Side-chain swaps in a minibinder for glucose 1-dehydrogenase

The target is glucose 1-dehydrogenase from Actinomycetes: MSDRLHGKVALITGGASGIGAGTARRFVSEGARVVIADLQVGAGEALAAELGSAAVFVHTDVTEESNIAAAVDAAVEQFDHLDVMFNNAGIMGAMGPIAKLRSEDVDITFAVNLRATLLGMKHAARVMIPRRKGVILSTSSPAGVMGGVGPHAYSATKAGIIGLTQSVAAELRPHGIRVNAVIPGAVVSAMTADLTAGGADDIDGARASLGRTALMNRPGTPEDIAAAALYLVSDEAAFVTGIALPVDAGMTRAGGTAPFSTGRYEEPSSVLHAGLRG

The binder starts as: SSPKEDLLKYVKKLKEKYKKKDKKSPKNKRIIKIAEDLIEYLKKNPDDPITIFVVLLTLSHILEGKI

This is the structural model for those sequences.
Amino acid sequence: MSDRLHGKVALITGGASGIGAGTARRFVSEGARVVIADLQVGAGEALAAELGSAAVFVHTDVTEESNIAAAVDAAVEQFDHLDVMFNNAGIMGAMGPIAKLRSEDVDITFAVNLRATLLGMKHAARVMIPRRKGVILSTSSPAGVMGGVGPHAYSATKAGIIGLTQSVAAELRPHGIRVNAVIPGAVVSAMTADLTAGGADDIDGARASLGRTALMNRPGTPEDIAAAALYLVSDEAAFVTGIALPVDAGMTRAGGTAPFSTGRYEEPSSVLHAGLRG
Amino acid sequence: SSPKEDLLKYVKKLKEKYKKKDKKSPKNKRIIKIAEDLIEYLKKNPDDPITIFVVLLTLSHILEGKI
Repeated sequence: MSDRLHGKVALITGGASGIGAGTARRFVSEGARVVIADLQVGAGEALAAELGSAAVFVHTDVTEESNIAAAVDAAVEQFDHLDVMFNNAGIMGAMGPIAKLRSEDVDITFAVNLRATLLGMKHAARVMIPRRKGVILSTSSPAGVMGGVGPHAYSATKAGIIGLTQSVAAELRPHGIRVNAVIPGAVVSAMTADLTAGGADDIDGARASLGRTALMNRPGTPEDIAAAALYLVSDEAAFVTGIALPVDAGMTRAGGTAPFSTGRYEEPSSVLHAGLRG
Repeated sequence: SSPKEDLLKYVKKLKEKYKKKDKKSPKNKRIIKIAEDLIEYLKKNPDDPITIFVVLLTLSHILEGKI
């Protein structure tokens, strides 16, 4: 019986949709209990009802530190402790040319994506350090590790999450607490399919079309990210801390076209090097 | 159809959906402008994983109210 998170308690911000919801489902299926922390009351309550006694929903605005603290406290109150903090809430935020960005849009982008992640780490550590046990996970982005794939403020926050991950991992390692990030690639969700009037029929069409990309012949899903999150927060990752794991079918690390082994080079060349031995 | 063609279809539907809403809403105007920018982005860029990522990132955030 696979029960990789048996008895573990997880808190997921941005947990009512997309990657957050997929992760909540996967963690419960592996024996965890989950606090779903989100602004989306309807979606969050529906997911908690779906997951039954293993989940509770907490209405959480991550720009308010008191809301983050209350969500952490709810995990302790409802489920006795917190083993996993997943800082997943985020927004695109400020958009436009660098010279024209509105500072108030930048401020909210930083507040939701970066400040909230730091404060999630703060309040998770508050309850994990006394137990000398826990895992903190955060959602970064390809925009945090490469240029030209996200808005400027968003990209800064996603790079900042990687720095926070490394910095906080170093502090918390002596306490038996691990700190990592995931870097999700292109993901297709049920919300993406709602772009069309067709709904379910368009989901199949979108998945089939995106499956024709060169990246592993299918689009990524929330379940692909949830599987990586599961590994990182499980005891199987006991020696893994301070990393940002790409879950992107090679987009950020293997995005090249392999020009020396494909096309004109599919036939191997005969390169013979006379060695001194022979 | 190609991923660009499918994404163009979805972005155009999104644009038309928001054009039928309150035209004075700053949020609706922002979403329409983003959709127009994504259409131009898709036209100017190759049918490759980075292009797909940029468009899907933006669409996901619009739909989740995270713009």

All structures and binding effects here come from computation rather than measurement.

Could valine in place of the binder's Leu7, which rests against the target's Leu210, strengthen binding? No, it likely weakens it, and the starting design stays. The mutant cannot be placed on the target with confidence. Valine is shorter and branches closer to the backbone, so it may not reach Leu210.

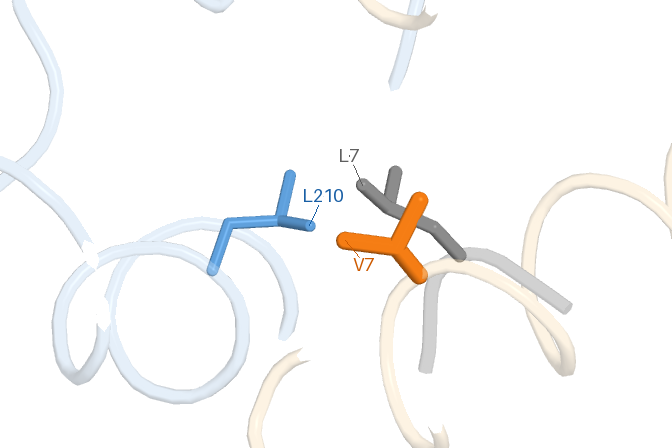
Valine in place of Leu7 beside the target's Leu210, with the old side chain gray, the new one orange and target residues blue. Each close-up shows one of several predicted models, with close polar atoms joined by dashes; the text counts only contacts that most of the models share.

The next mutant has glycine in place of Leu14, which only grazes the target's Leu195, and lysine in place of Glu64, which hydrogen-bonds to the target's Ser17 and lies against it and Met191. Should we expect the binder to improve? No, expect a decline. No reliable bound arrangement emerges. Glycine may loosen the first helix, and lysine reverses a charge at a polar contact; either could be responsible.

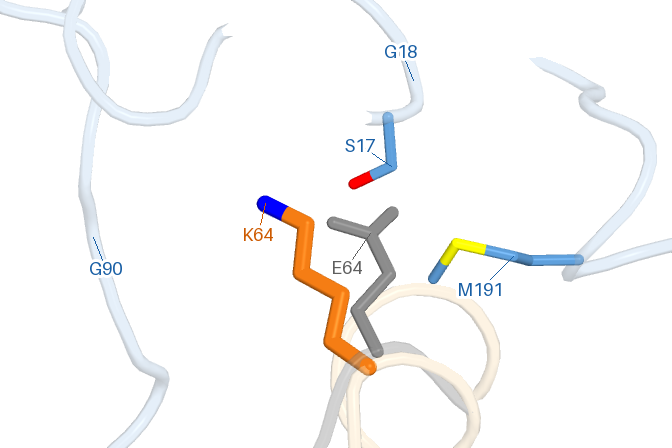
Lysine in place of Glu64, with the target's Ser17, Gly18, Gly90 and Met191.

Leu57, on the binder's third helix, sits against the target's Met92 and Tyr154. Is phenylalanine in place of Leu57 favourable or unfavourable for binding? It is predicted to be strongly favourable, and this mutant becomes the best design so far. The ring keeps both partners and reaches the target's Pro151, probably filling a hydrophobic pocket more completely. Elsewhere, the binder's Leu56, Thr58 and Lys66 gain contacts with the target's Ala186, Met92 and Ser17, respectively.

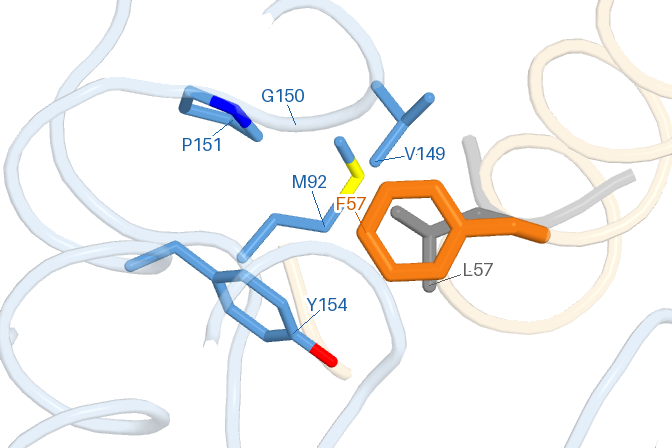
Phenylalanine in place of Leu57 among the target's Met92, Pro151 and Tyr154.

The binder's Arg30 hydrogen-bonds to the backbone of the target's Gly93. How does tyrosine in place of Arg30 affect affinity? Predicted affinity decreases. The tyrosine gives up that bond and merely brushes the target's Met95. The binder's Ile34 also leaves Met95, and its Lys66 loses the target's Ser17 and Ile91, so the cost may lie in disturbing these other contacts.

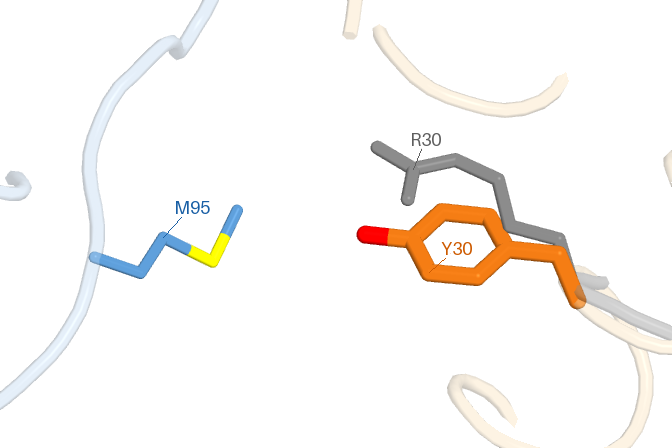
Tyrosine in place of Arg30 near the target's Met95, with the old binder overlaid on the new pose.

Now take glutamine in place of Pro3 and valine in place of Lys66. The proline nestles against the target's Ser209, Leu210 and Thr213. The lysine hydrogen-bonds to the target's Ser17, leans on Ile91 and pairs backbones with Met92. Do these swaps improve complementarity? No, modelled binding worsens sharply, and the binder's position becomes uncertain. Glutamine lacks proline's compact, rigid ring and valine cannot make lysine's side-chain bond, but their effects cannot be separated.

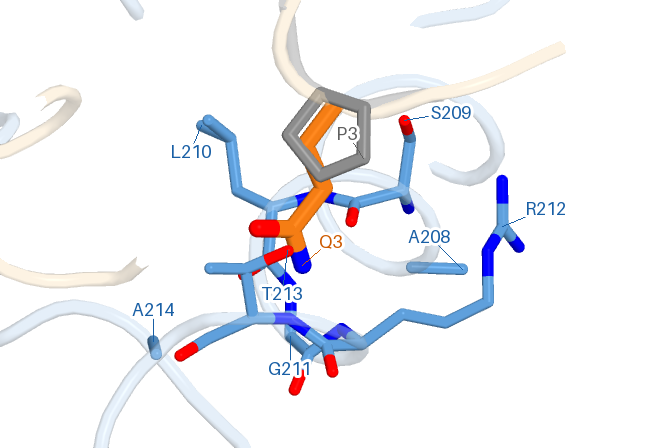
Glutamine in place of Pro3, overlaid on the earlier pose beside the target's Ser209, Leu210 and Thr213.

Suppose someone claims that aspartate in place of Ser1, with tyrosine in place of Lys66, beats the best design so far. Ser1 makes backbone hydrogen bonds to the target's Ser209 and Arg212, and Lys66 holds the contacts just described. Should we agree? We should disagree: the mutant is predicted to bind far worse, with no trustworthy placement. Both mutants lacking Lys66 fare badly, which suggests that it matters, though each carries another swap.

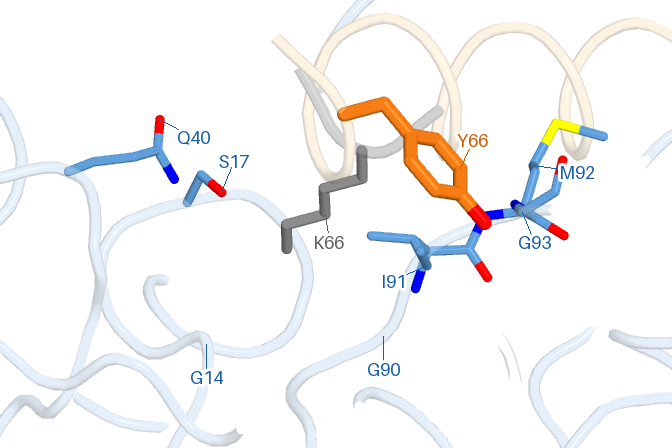
Tyrosine in place of Lys66, overlaid on the earlier pose near the target's Ser17, Ile91 and Met92.

The binder's Ile67 forms a backbone-to-backbone hydrogen bond with the target's Gly93. Could threonine in place of Ile67 boost affinity? No, it likely reduces it greatly. The threonine lies against the target's Met92, and the Gly93 bond is gone. Contacts shift elsewhere too: the binder's Glu64 gains a bond to the target's Ser189, while its Ser1 loses one to Arg212. Isoleucine may help position the tail, but these mixed changes do not explain so large a drop.

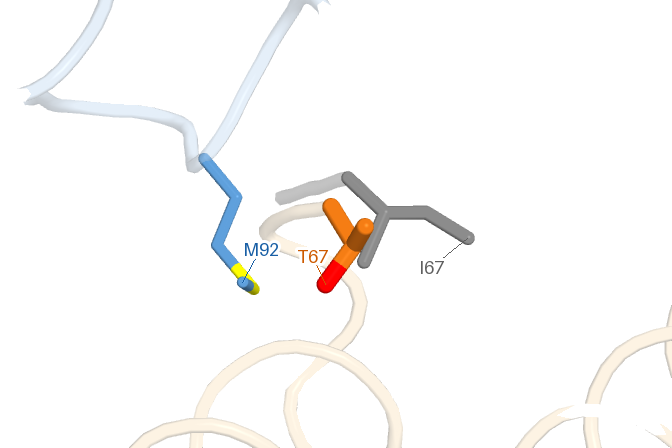
Threonine in place of Ile67 next to the target's Met92.

Asp47, in a binder loop, hydrogen-bonds to the target's Thr213. With alanine in place of Asp47, should we expect improvement? Yes, improvement is expected, and this becomes the best design so far. Alanine scarcely meets Thr213, and the binder's Tyr10 loses contact with the target's Asp194, so the contacts offer no explanation. Perhaps stripping water from the charged aspartate costs more than its bond repays.

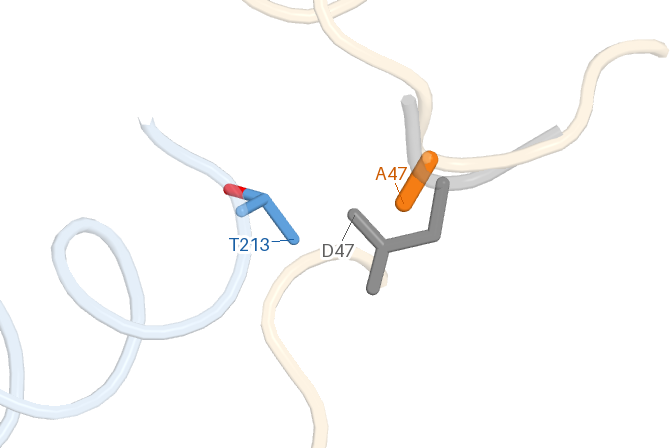
Alanine in place of Asp47 beside the target's Thr213.

Consider isoleucine in place of Leu7, which touches the target's Leu210, together with valine in place of Phe57, which touches the target's Met92, Pro151 and Tyr154. Is the pair favourable or unfavourable? It is predicted to be highly unfavourable. Ile7 meets the target's Thr213 instead of Leu210, and Val57 only skims the target's Gly185 and Ala186. An underfilled pocket would fit the earlier gain from phenylalanine, but the swap at position 7 may contribute too.

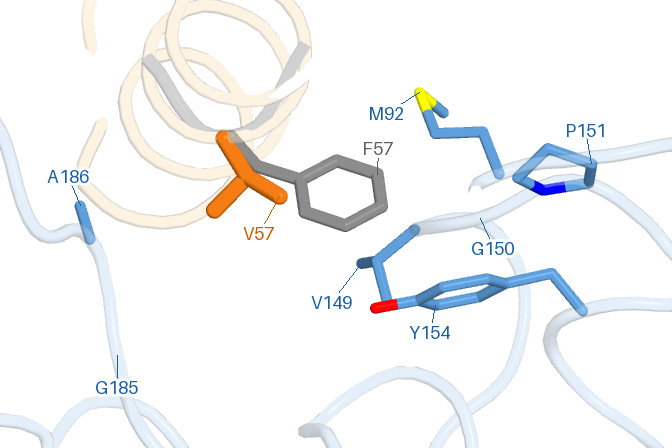
Valine in place of Phe57, with the target's Met92, Pro151, Tyr154, Gly185 and Ala186.

What is the effect of tyrosine in place of Phe57, in the same pocket of Met92, Pro151 and Tyr154? Computed affinity decreases. The new side chain touches and hydrogen-bonds to the target's Tyr154 but loses Met92 and Pro151. The hydroxyl probably shifts the ring away from a better hydrophobic fit.

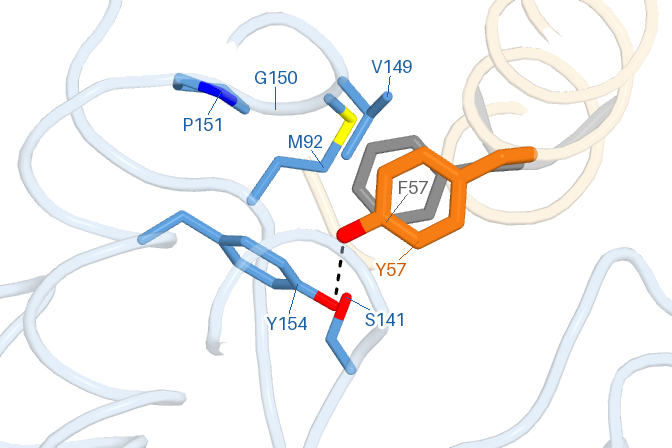
Tyrosine in place of Phe57 among the target's Met92, Pro151 and Tyr154.

Another mutant puts phenylalanine in place of Tyr10, which lies on the target's Met191 and Leu195, and aspartate in place of Ala47, which just grazes the target's Thr213. Does this improve the fit? No, predicted binding is much worse, and no dependable pose is found. Restoring aspartate undoes an earlier gain, but previous designs dock with it present, so losing the hydroxyl of Tyr10 probably hurts as well.

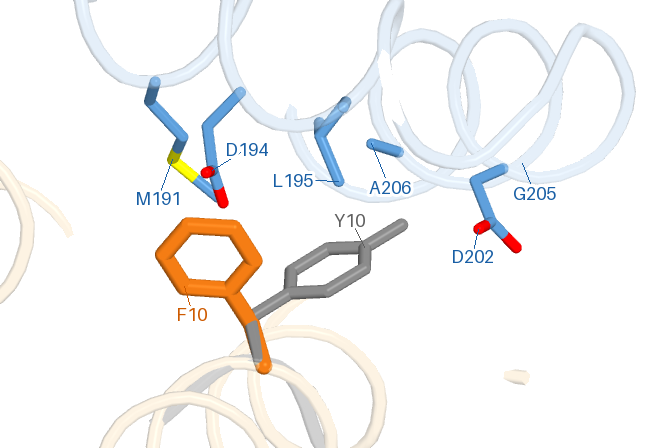
Phenylalanine in place of Tyr10, overlaid on the earlier pose near the target's Met191, Asp194 and Leu195.

The binder's Leu63 touches the target's Ala190 and Met191. Would you agree that valine in place of Leu63 makes a better binder? We should disagree: predicted binding is about equal, so leucine stays. Valine keeps Met191 and trades Ala190 for Leu195, while the binder's Leu14 and Ile52 pick up the target's Leu195 and Thr213. This patch seems to accept either hydrophobic side chain.

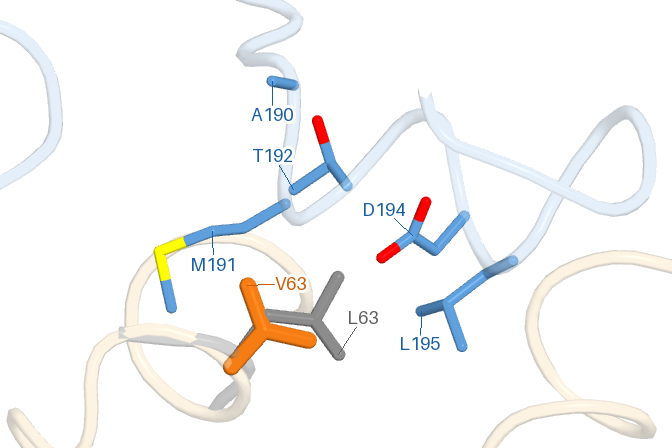
Valine in place of Leu63, with the target's Ala190, Met191 and Leu195.

The binder's Arg30 and Ser60 hydrogen-bond to the target's backbone at Gly93 and Val187, respectively. Could phenylalanine in place of Arg30, with asparagine in place of Ser60, boost affinity? Yes, it likely does, and both swaps enter the best design so far. Phe30 settles against the target's Met95, Asn60 keeps the Val187 bond, and the binder's Ile52 gains the target's Thr213. A ring without tyrosine's hydroxyl may suit the methionine, or asparagine may supply the gain; neither swap is tested alone.

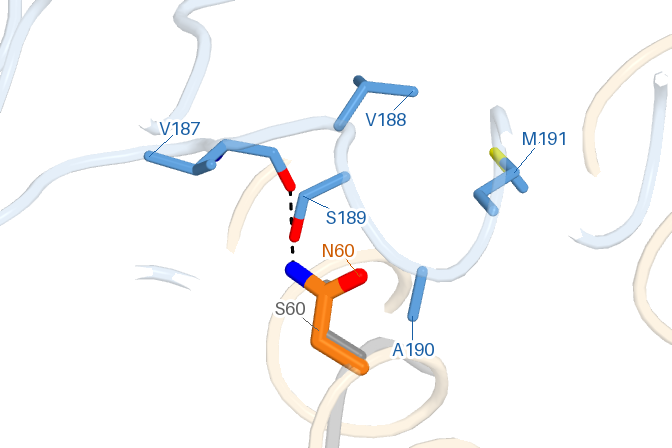
Asparagine in place of Ser60 beside the target's Val187, Val188 and Ser189.

The binder's Leu56 rests on the target's Ala186 and Val188. If we put valine in place of Leu56, should we expect improvement? No, expect a steep decline. Valine keeps both partners. The binder's Ile50 loses the target's Met146, but gains include a salt bridge from its Asp6 to the target's Arg212, so contacts alone do not account for the result. Valine may fill the space less well or destabilise the helix.

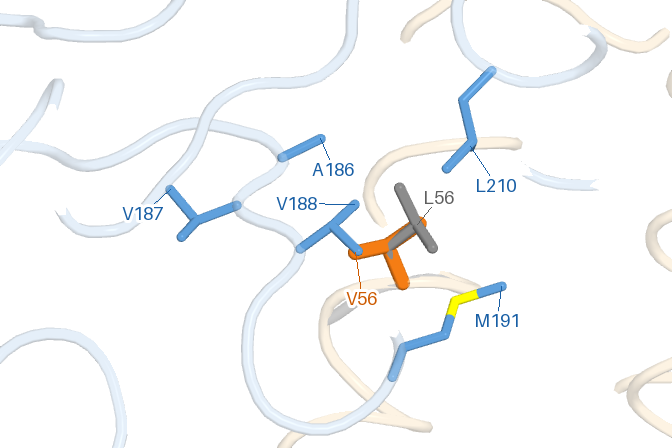
Valine in place of Leu56, with the target's Ala186 and Val188.

The best design overall carries Phe30, Ala47, Phe57 and Asn60. It is predicted to bind far better than the start, with a confidently modelled interface.

Its sequence is: SSPKEDLLKYVKKLKEKYKKKDKKSPKNKFIIKIAEDLIEYLKKNPADPITIFVVLFTLNHILEGKI

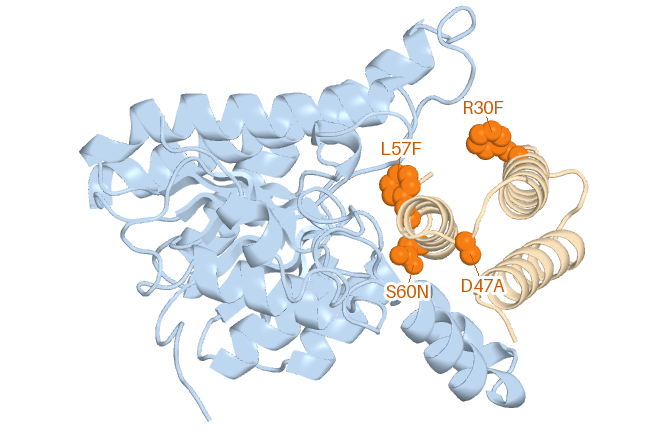
The final complex, with the target pale blue, the binder pale orange and the side chains that differ from the start as orange spheres.

For this target, the predictions favor a hydrophobic third helix on the binder. Position 57 does best with phenylalanine against the target's Met92, Pro151 and Tyr154, and position 56 with leucine against Ala186 and Val188. The binder's Phe53, never varied, covers a neighbouring patch that includes the target's Pro142, Val149 and Met251, while position 63 accepts leucine or valine.

Around that core, the predictions favor leucine at binder position 7, alanine over aspartate at 47, isoleucine at 67, and Phe30 together with Asn60. Keeping the binder's Tyr10 and Lys66 also looks prudent, though that evidence comes from paired swaps. The swaps to avoid are valine at 7 or 56, tyrosine at 30 or 57, threonine at 67, and probably a small side chain at 57.